Nanobody substitutions against a phytocyanin domain-containing protein

The target was a phytocyanin domain-containing protein from the Heliantheae alliance.

Target sequence: MASSNLHIVVVTTLVVVASMHFSTTTAATSYLVGGANGWHLPSNPHHYEEWAKGKKFVKGDQFFFIYKKEEHNVAYVKRKEDFDKCNITAVDYVYKSGGVPSWIFNEVEIVYFICTIHCAKGQKVVIDVKAS

Starting nanobody: EVQLVESGGGVVQPGGSLRLSCAASGFTLSSYIMYWYRQAAGIERELIASILTSRLTYYVDSVKGRFTISRDNSENTMYLQMNSLRAEDTGLYYCAAQRPGTRDRPPEPDYWGQGTLVTVSS

All structures here were computed, and each effect on binding was inferred from the modelled interface rather than measured.

Mutant 1. R103L, in the nanobody's CDR3, was predicted to be harmless. The arginine had formed a salt bridge with target E109 and a hydrogen bond from its backbone to target Y76. Leucine kept the backbone bond and exchanged the salt bridge for packing against target Y76, F105 and V111. Nonpolar contact may have made up for the lost charge pair, although other contacts changed too: binder Q98, for example, gained a hydrogen bond to the backbone of target V100, while framework E44 lost its salt bridge to target K69. The starting design remained the current lead.

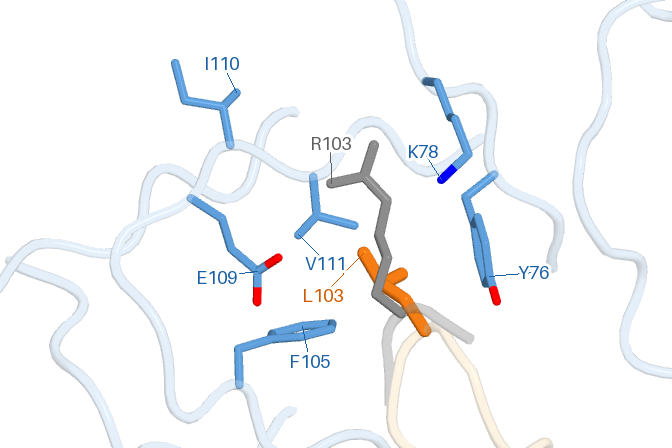
R103L is shown near target Y76, F105, E109 and V111, with the old side chain in gray, the new one in orange and target residues in blue. These views use one predicted model apiece and draw its polar contacts as dashes; only those that persist from model to model count as bonds in the text.

Mutant 2. T102Y+R103V, at adjacent CDR3 positions, was predicted to bind far worse than the current lead. T102 had only grazed target Y76, W103, I104 and F105, while R103 had bonded to target Y76 and E109. The mutant could not be placed reliably on the target, so there were no new contacts to interpret. A bulky ring next to a beta-branched valine might have distorted the loop, but neither substitution could be blamed individually, and the pair was dropped.

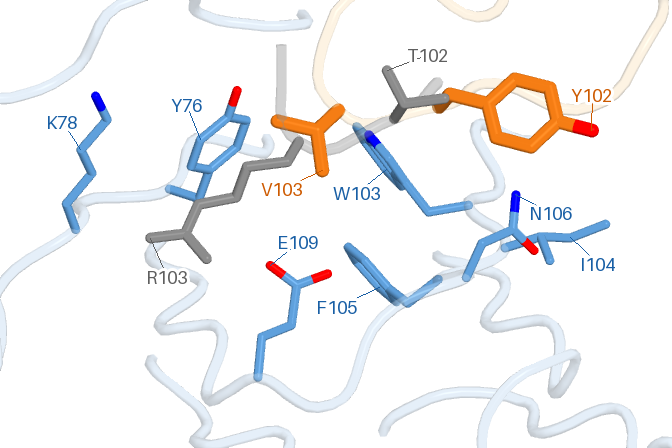
T102Y+R103V is shown with target Y76, W103, I104, F105 and E109.

Mutant 3. Y58G+Q98R, in CDR2 and CDR3 respectively, was predicted to be very harmful. In the current lead, Y58 rested against target I66, and Q98 lay at the edge of contact with target Y95, V100, P101 and S102. No dependable complex emerged for the mutant. Glycine removed the side chain that had covered a hydrophobic residue, and arginine brought a long, charged group toward an uncharged patch. Either could have caused the loss, and neither was kept.

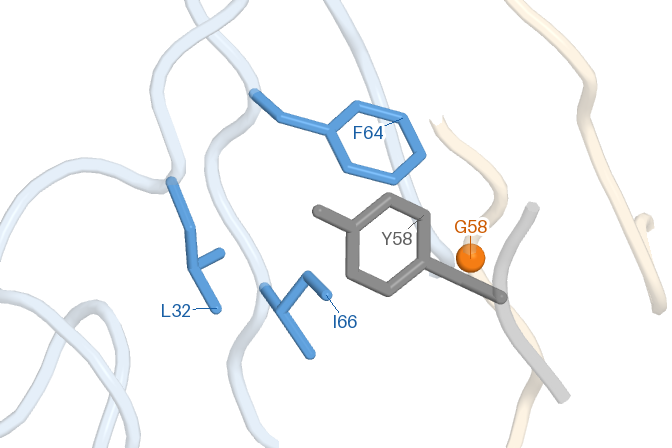
Y58G is shown beside target L32, F64 and I66.

Mutant 4. With P106V+P107L in CDR3, the nanobody was predicted to bind much worse. P106 had lain against target Y93, and P107 against target Y95, P101 and W103; after the substitutions, the binding orientation was uncertain. Proline restricts the backbone and fits well against aromatic rings. Since both replacements were also nonpolar, the result suggested that hydrophobicity could not stand in for the shape or stiffness of at least one of these prolines. The current lead was unchanged.

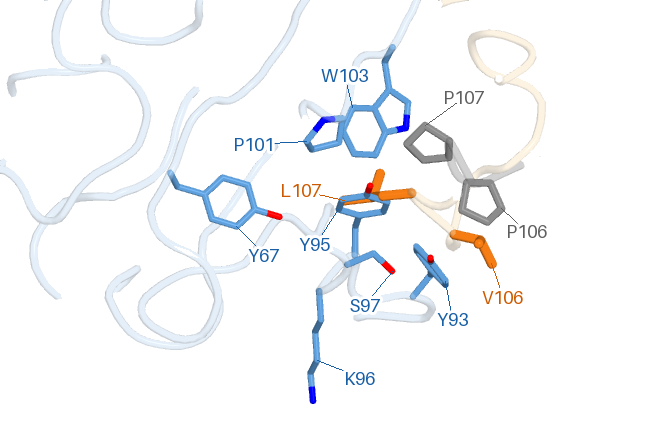
P106V+P107L is overlaid on the earlier design's pose, near target Y93, Y95, P101 and W103.

Mutant 5. Y35F, in CDR1, was predicted to bind about as well as the current lead. Removing the hydroxyl ended a hydrogen bond to the backbone of target V100 and left the ring in only faint contact with that residue. The salt bridge between binder E44 and target K69 also disappeared. Neither interaction therefore seemed essential in this pose, but the substitution offered no advantage and Y35 was retained.

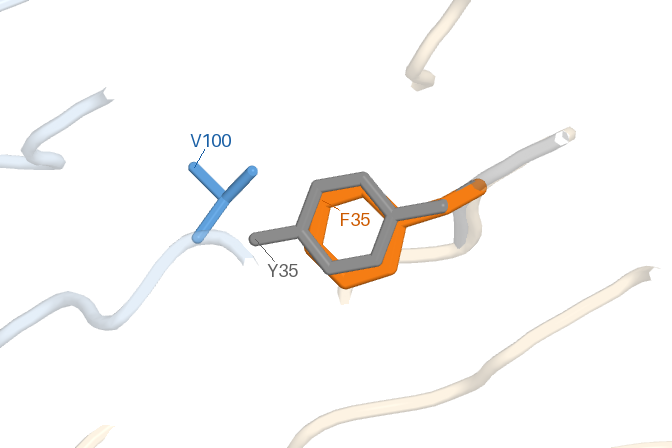
Y35F is shown next to target V100, with the old binder overlaid on the new pose.

Mutant 6. I33V+L56M, in CDR1 and CDR2, was predicted to be helpful. I33 had only brushed target Q62 and S102, whereas the smaller valine settled against target F64. Position 56 left target S30 and F64, with the flexible methionine reaching target L32 instead. The nanobody shifted, losing the salt bridge from E44 to target K69 and the contact from L52 to target Q62. A better match of nonpolar side chains to the hydrophobic strand residues of the target was a plausible cause, though the share of each substitution was unknown. This mutant became the current lead.

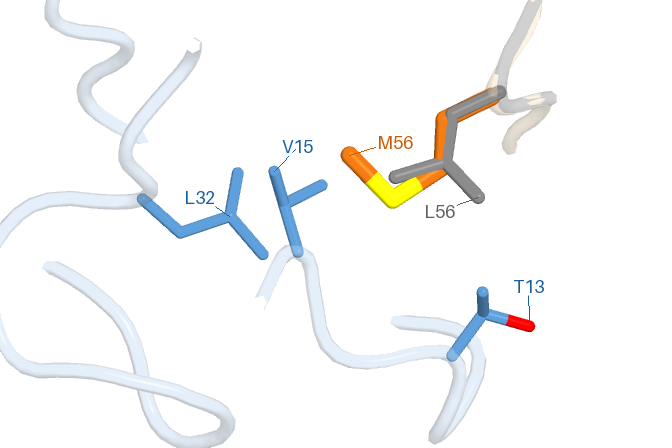
L56M is shown with target T13, V15 and L32, with the old binder overlaid on the new pose.

Mutant 7. Adding T53N+Y58I, both in CDR2, gave a design predicted to bind better. The threonine had hydrogen-bonded to target Q62, and the asparagine bonded to target S30 instead. Isoleucine preserved the tyrosine's contact with target I66 and also met target V100. Position 58 thus did not appear to need an aromatic ring, and a branched aliphatic side chain probably suited these aliphatic neighbors. The gain belonged to the pair, and both substitutions joined the current lead.

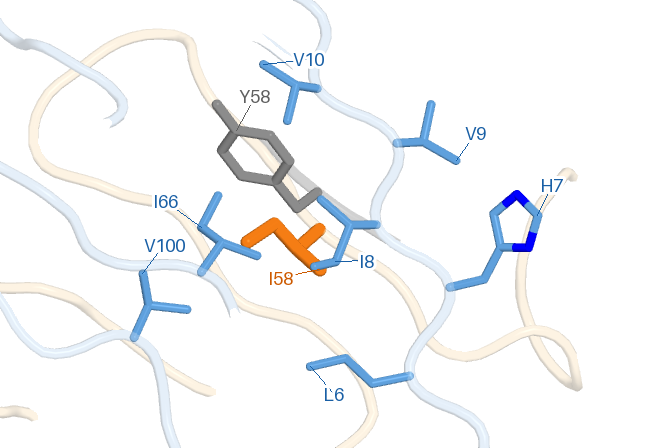
Y58I is shown with target I66, V100 and the target segment from L6 to V10.

Mutant 8. P109F, near the end of CDR3, was predicted to be very helpful. The proline had made no consistent contact with the target. Phenylalanine lay against the target loop at S97 and G98, and the binding pose moved. Glycine leaves its backbone exposed, offering a surface that a flat ring can cover closely, which may explain the benefit; removing the proline could also have let CDR3 adjust. Because it was made alone, this substitution could be credited with the large predicted gain, and it was carried into the current lead.

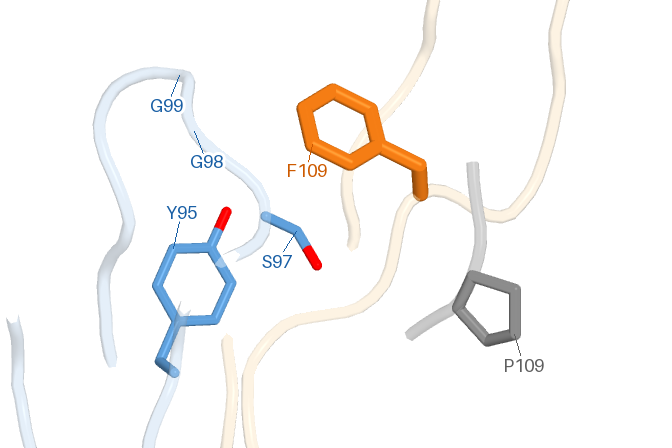
P109F is shown beside target Y95, S97, G98 and G99.

Mutant 9. V33F+P100Y, in CDR1 and CDR3, was predicted to bind far worse. Position 33 moved off target F64 and onto the polar target residues Q62 and S102. P100 had contacted target W103 and I104, but tyrosine held only the latter. As the nanobody repositioned, framework L47 met target G99, while binder M56 lost target L32 and binder I58 lost target I66. One or both rings were probably too large for the available space and displaced the neighboring hydrophobic contacts. The current lead kept V33 and P100.

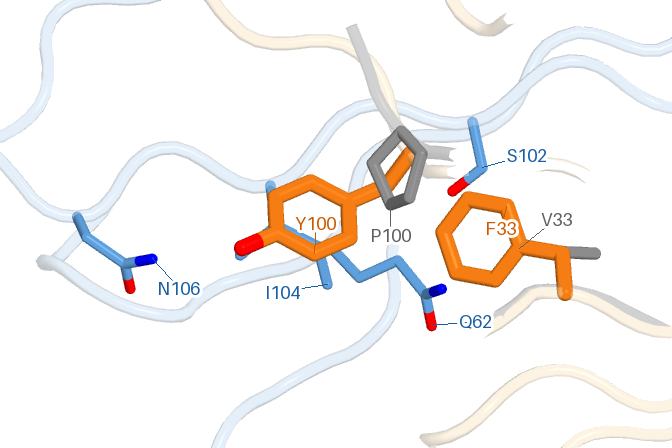
V33F+P100Y is shown with target Q62, S102, I104 and N106, with the old binder overlaid on the new pose.

Mutant 10. N53W, in CDR2, was predicted to be harmful. Tryptophan gave up the asparagine's hydrogen bond to target S30 and spread across target A28, Q62 and I104. In the altered pose, binder S54 took over the bond to target S30, and binder L47 and I58 gained contacts with target G99 and F64, respectively. However, binder V33, L52 and M56 lost their respective contacts with target F64, V100 and L32. Accommodating the large ring seemed to cost more in established packing than it returned, so N53 stayed.

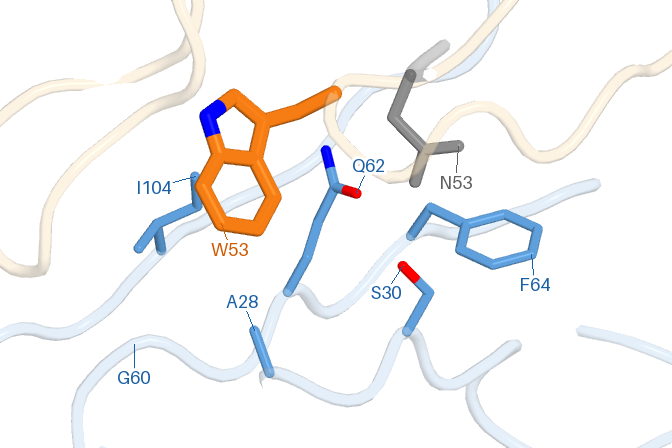
N53W is shown among target A28, S30, Q62, F64 and I104.

Mutant 11. The CDR3 pair D104M+F109L was predicted to bind worse than the current lead. Position 104 changed little, going from marginal contact with target Y76 and Y93 to marginal contact with Y93 alone. Leucine at 109 lost the ring's packing against target S97 and G98 and found no lasting replacement. Elsewhere, the backbone of binder S31 gained a hydrogen bond to target Q62, and binder R103 came away from target V111. Loss of the ring was the likelier explanation, although D104M could not be excluded. Neither substitution was adopted.

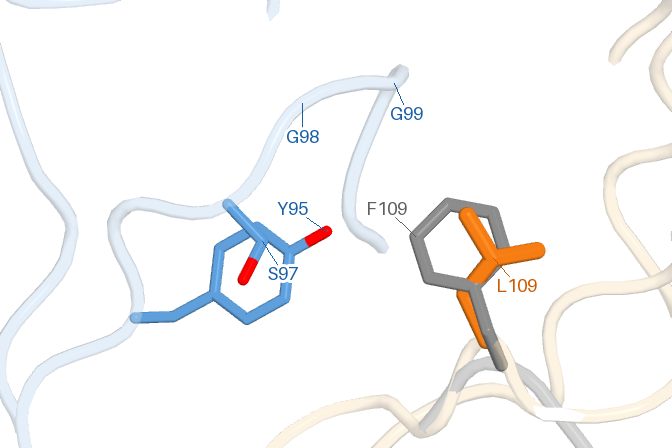
F109L is shown with target Y95, S97, G98 and G99.

Mutant 12. L52M+P100S, in CDR2 and CDR3, was predicted to be harmful. Methionine kept the leucine's contact with target F64 but traded target V100 for Q62. Serine stayed against target W103 and I104, as proline had, and added hydrogen bonds to target Q62 and S102. Meanwhile, binder N53 lost its bond to target S30 and binder M56 lost target L32. New hydrogen bonds often yield little because they replace bonds to water, and here they may have been outweighed by a looser CDR3 or a poorer CDR2 fit. The mutant was set aside.

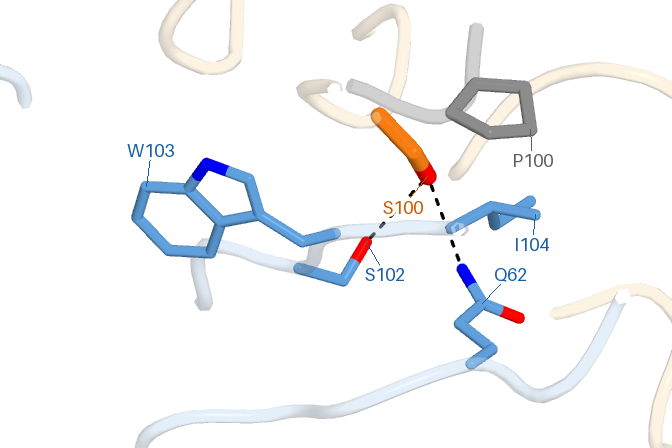
P100S is shown near target Q62, S102, W103 and I104.

Mutant 13. Y59E+F109W, in CDR2 and CDR3, was predicted to be harmless. Neither tyrosine nor glutamate at 59 engaged the target consistently. Tryptophan at 109 lay against target G99 in place of S97 and G98, and binder P106 gained contact with target Y95. Together with the proline and leucine results, this suggested that the glycine-rich target loop favored an aromatic ring but allowed some latitude in its size. With no gain predicted, the current lead stood.

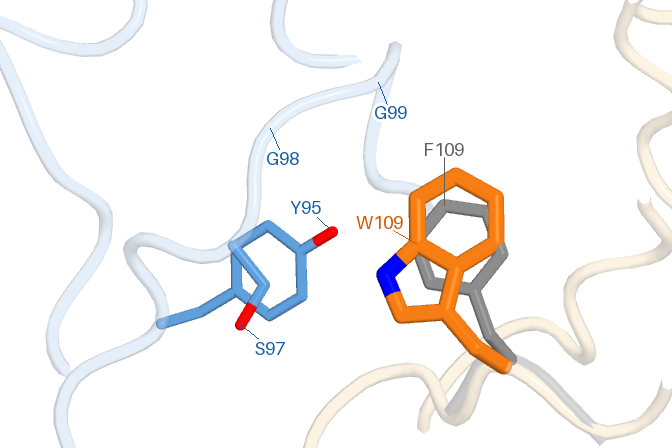
F109W is shown alongside target Y95, S97, G98 and G99.

Mutant 14. With T102E in CDR3, the nanobody was predicted to bind neither better nor worse. Threonine in the current lead and glutamate in the mutant both hydrogen-bonded through their backbone to target Y93 and W103, which probably explained why this exchange of side chains was tolerated. Binder D104 came close to the like-charged target D92 without an evident net penalty. T102 was retained.

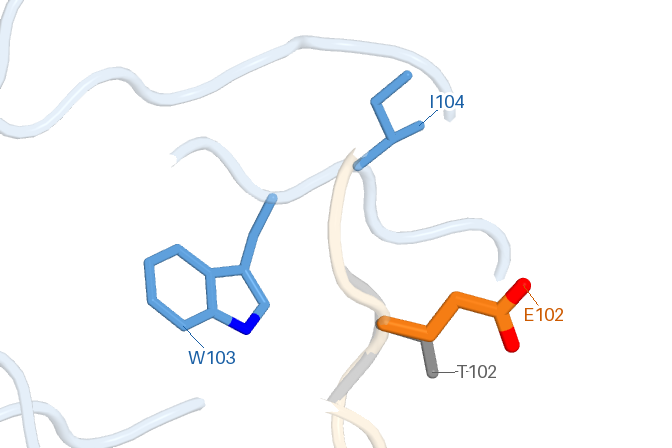
T102E is shown beside target W103 and I104.

Mutant 15. G101V+P107M, both in CDR3, was predicted to be severely harmful. Valine preserved the glycine's main-chain hydrogen bonds to the backbone of target S102 and I104, and added contact with target W103. Methionine, however, lost the proline's seat against target Y95, P101 and W103 and settled nowhere else. The pose changed, separating binder P100 from target W103 and breaking the bonds from binder N53 to target S30 and from binder T102 to target Y93. As in mutant 4, replacing P107 accompanied a large loss, though crowding by the valine may also have contributed. Neither substitution was kept.

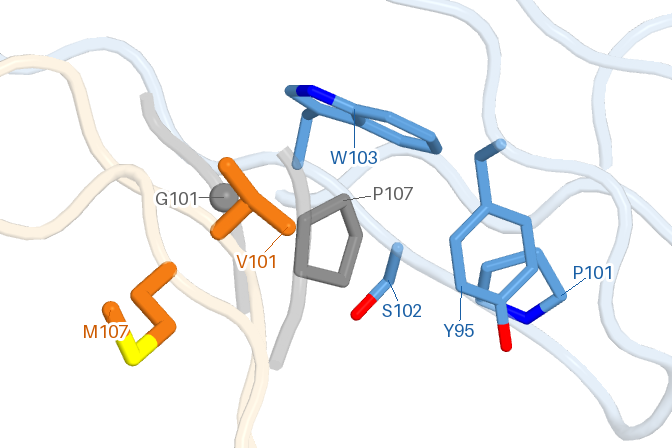
G101V+P107M is shown with target Y95, P101, S102 and W103.

The best design overall was mutant 8, which carried I33V+T53N+L56M+Y58I+P109F. It was predicted to bind far better than the starting nanobody, and its interface was modelled with confidence.

Final nanobody: EVQLVESGGGVVQPGGSLRLSCAASGFTLSSYVMYWYRQAAGIERELIASILNSRMTIYVDSVKGRFTISRDNSENTMYLQMNSLRAEDTGLYYCAAQRPGTRDRPPEFDYWGQGTLVTVSS

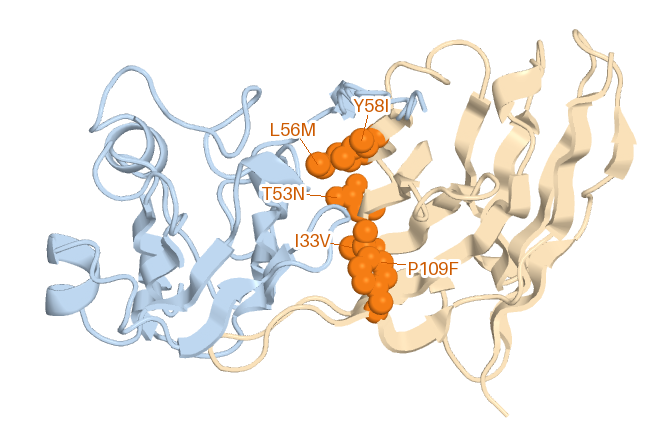
The whole final complex is shown with the target in pale blue, the binder in pale orange and the side chains that differ from the start as orange spheres.

Against this target, the predictions favored a CDR3 that paired with a target strand, with binder G101 bonding backbone to backbone with target S102 and I104. Prolines covered the surrounding surface: P100 on target W103 and I104, P106 on target Y93, and P107 on target Y95, P101 and W103. The clearest individual preference was for an aromatic ring at binder 109, facing the target loop from S97 to G99. Binder R103 combined packing with a salt bridge to target E109, although leucine served equally well in the starting design, and position 102 accepted threonine or glutamate.

Outside CDR3, the models favored modestly sized nonpolar side chains at binder 33, 52, 56 and 58, covering target L32, F64, I66 and V100, with a small polar residue at binder 53 bonding to target S30. Binder Y35, Y37 and Q98 added hydrogen bonds to target V100, G99 and Y95, respectively. The predictions argued directly against tryptophan at binder 53. On the weaker evidence of paired substitutions, they also disfavored replacing the binder's prolines at 100, 106 and 107, along with V33F, L52M, Y58G, Q98R, G101V, T102Y+R103V and D104M+F109L. Extra contacts at one position were generally not predicted to help when they came at the expense of the binder's hydrophobic packing on target L32 and its neighbors.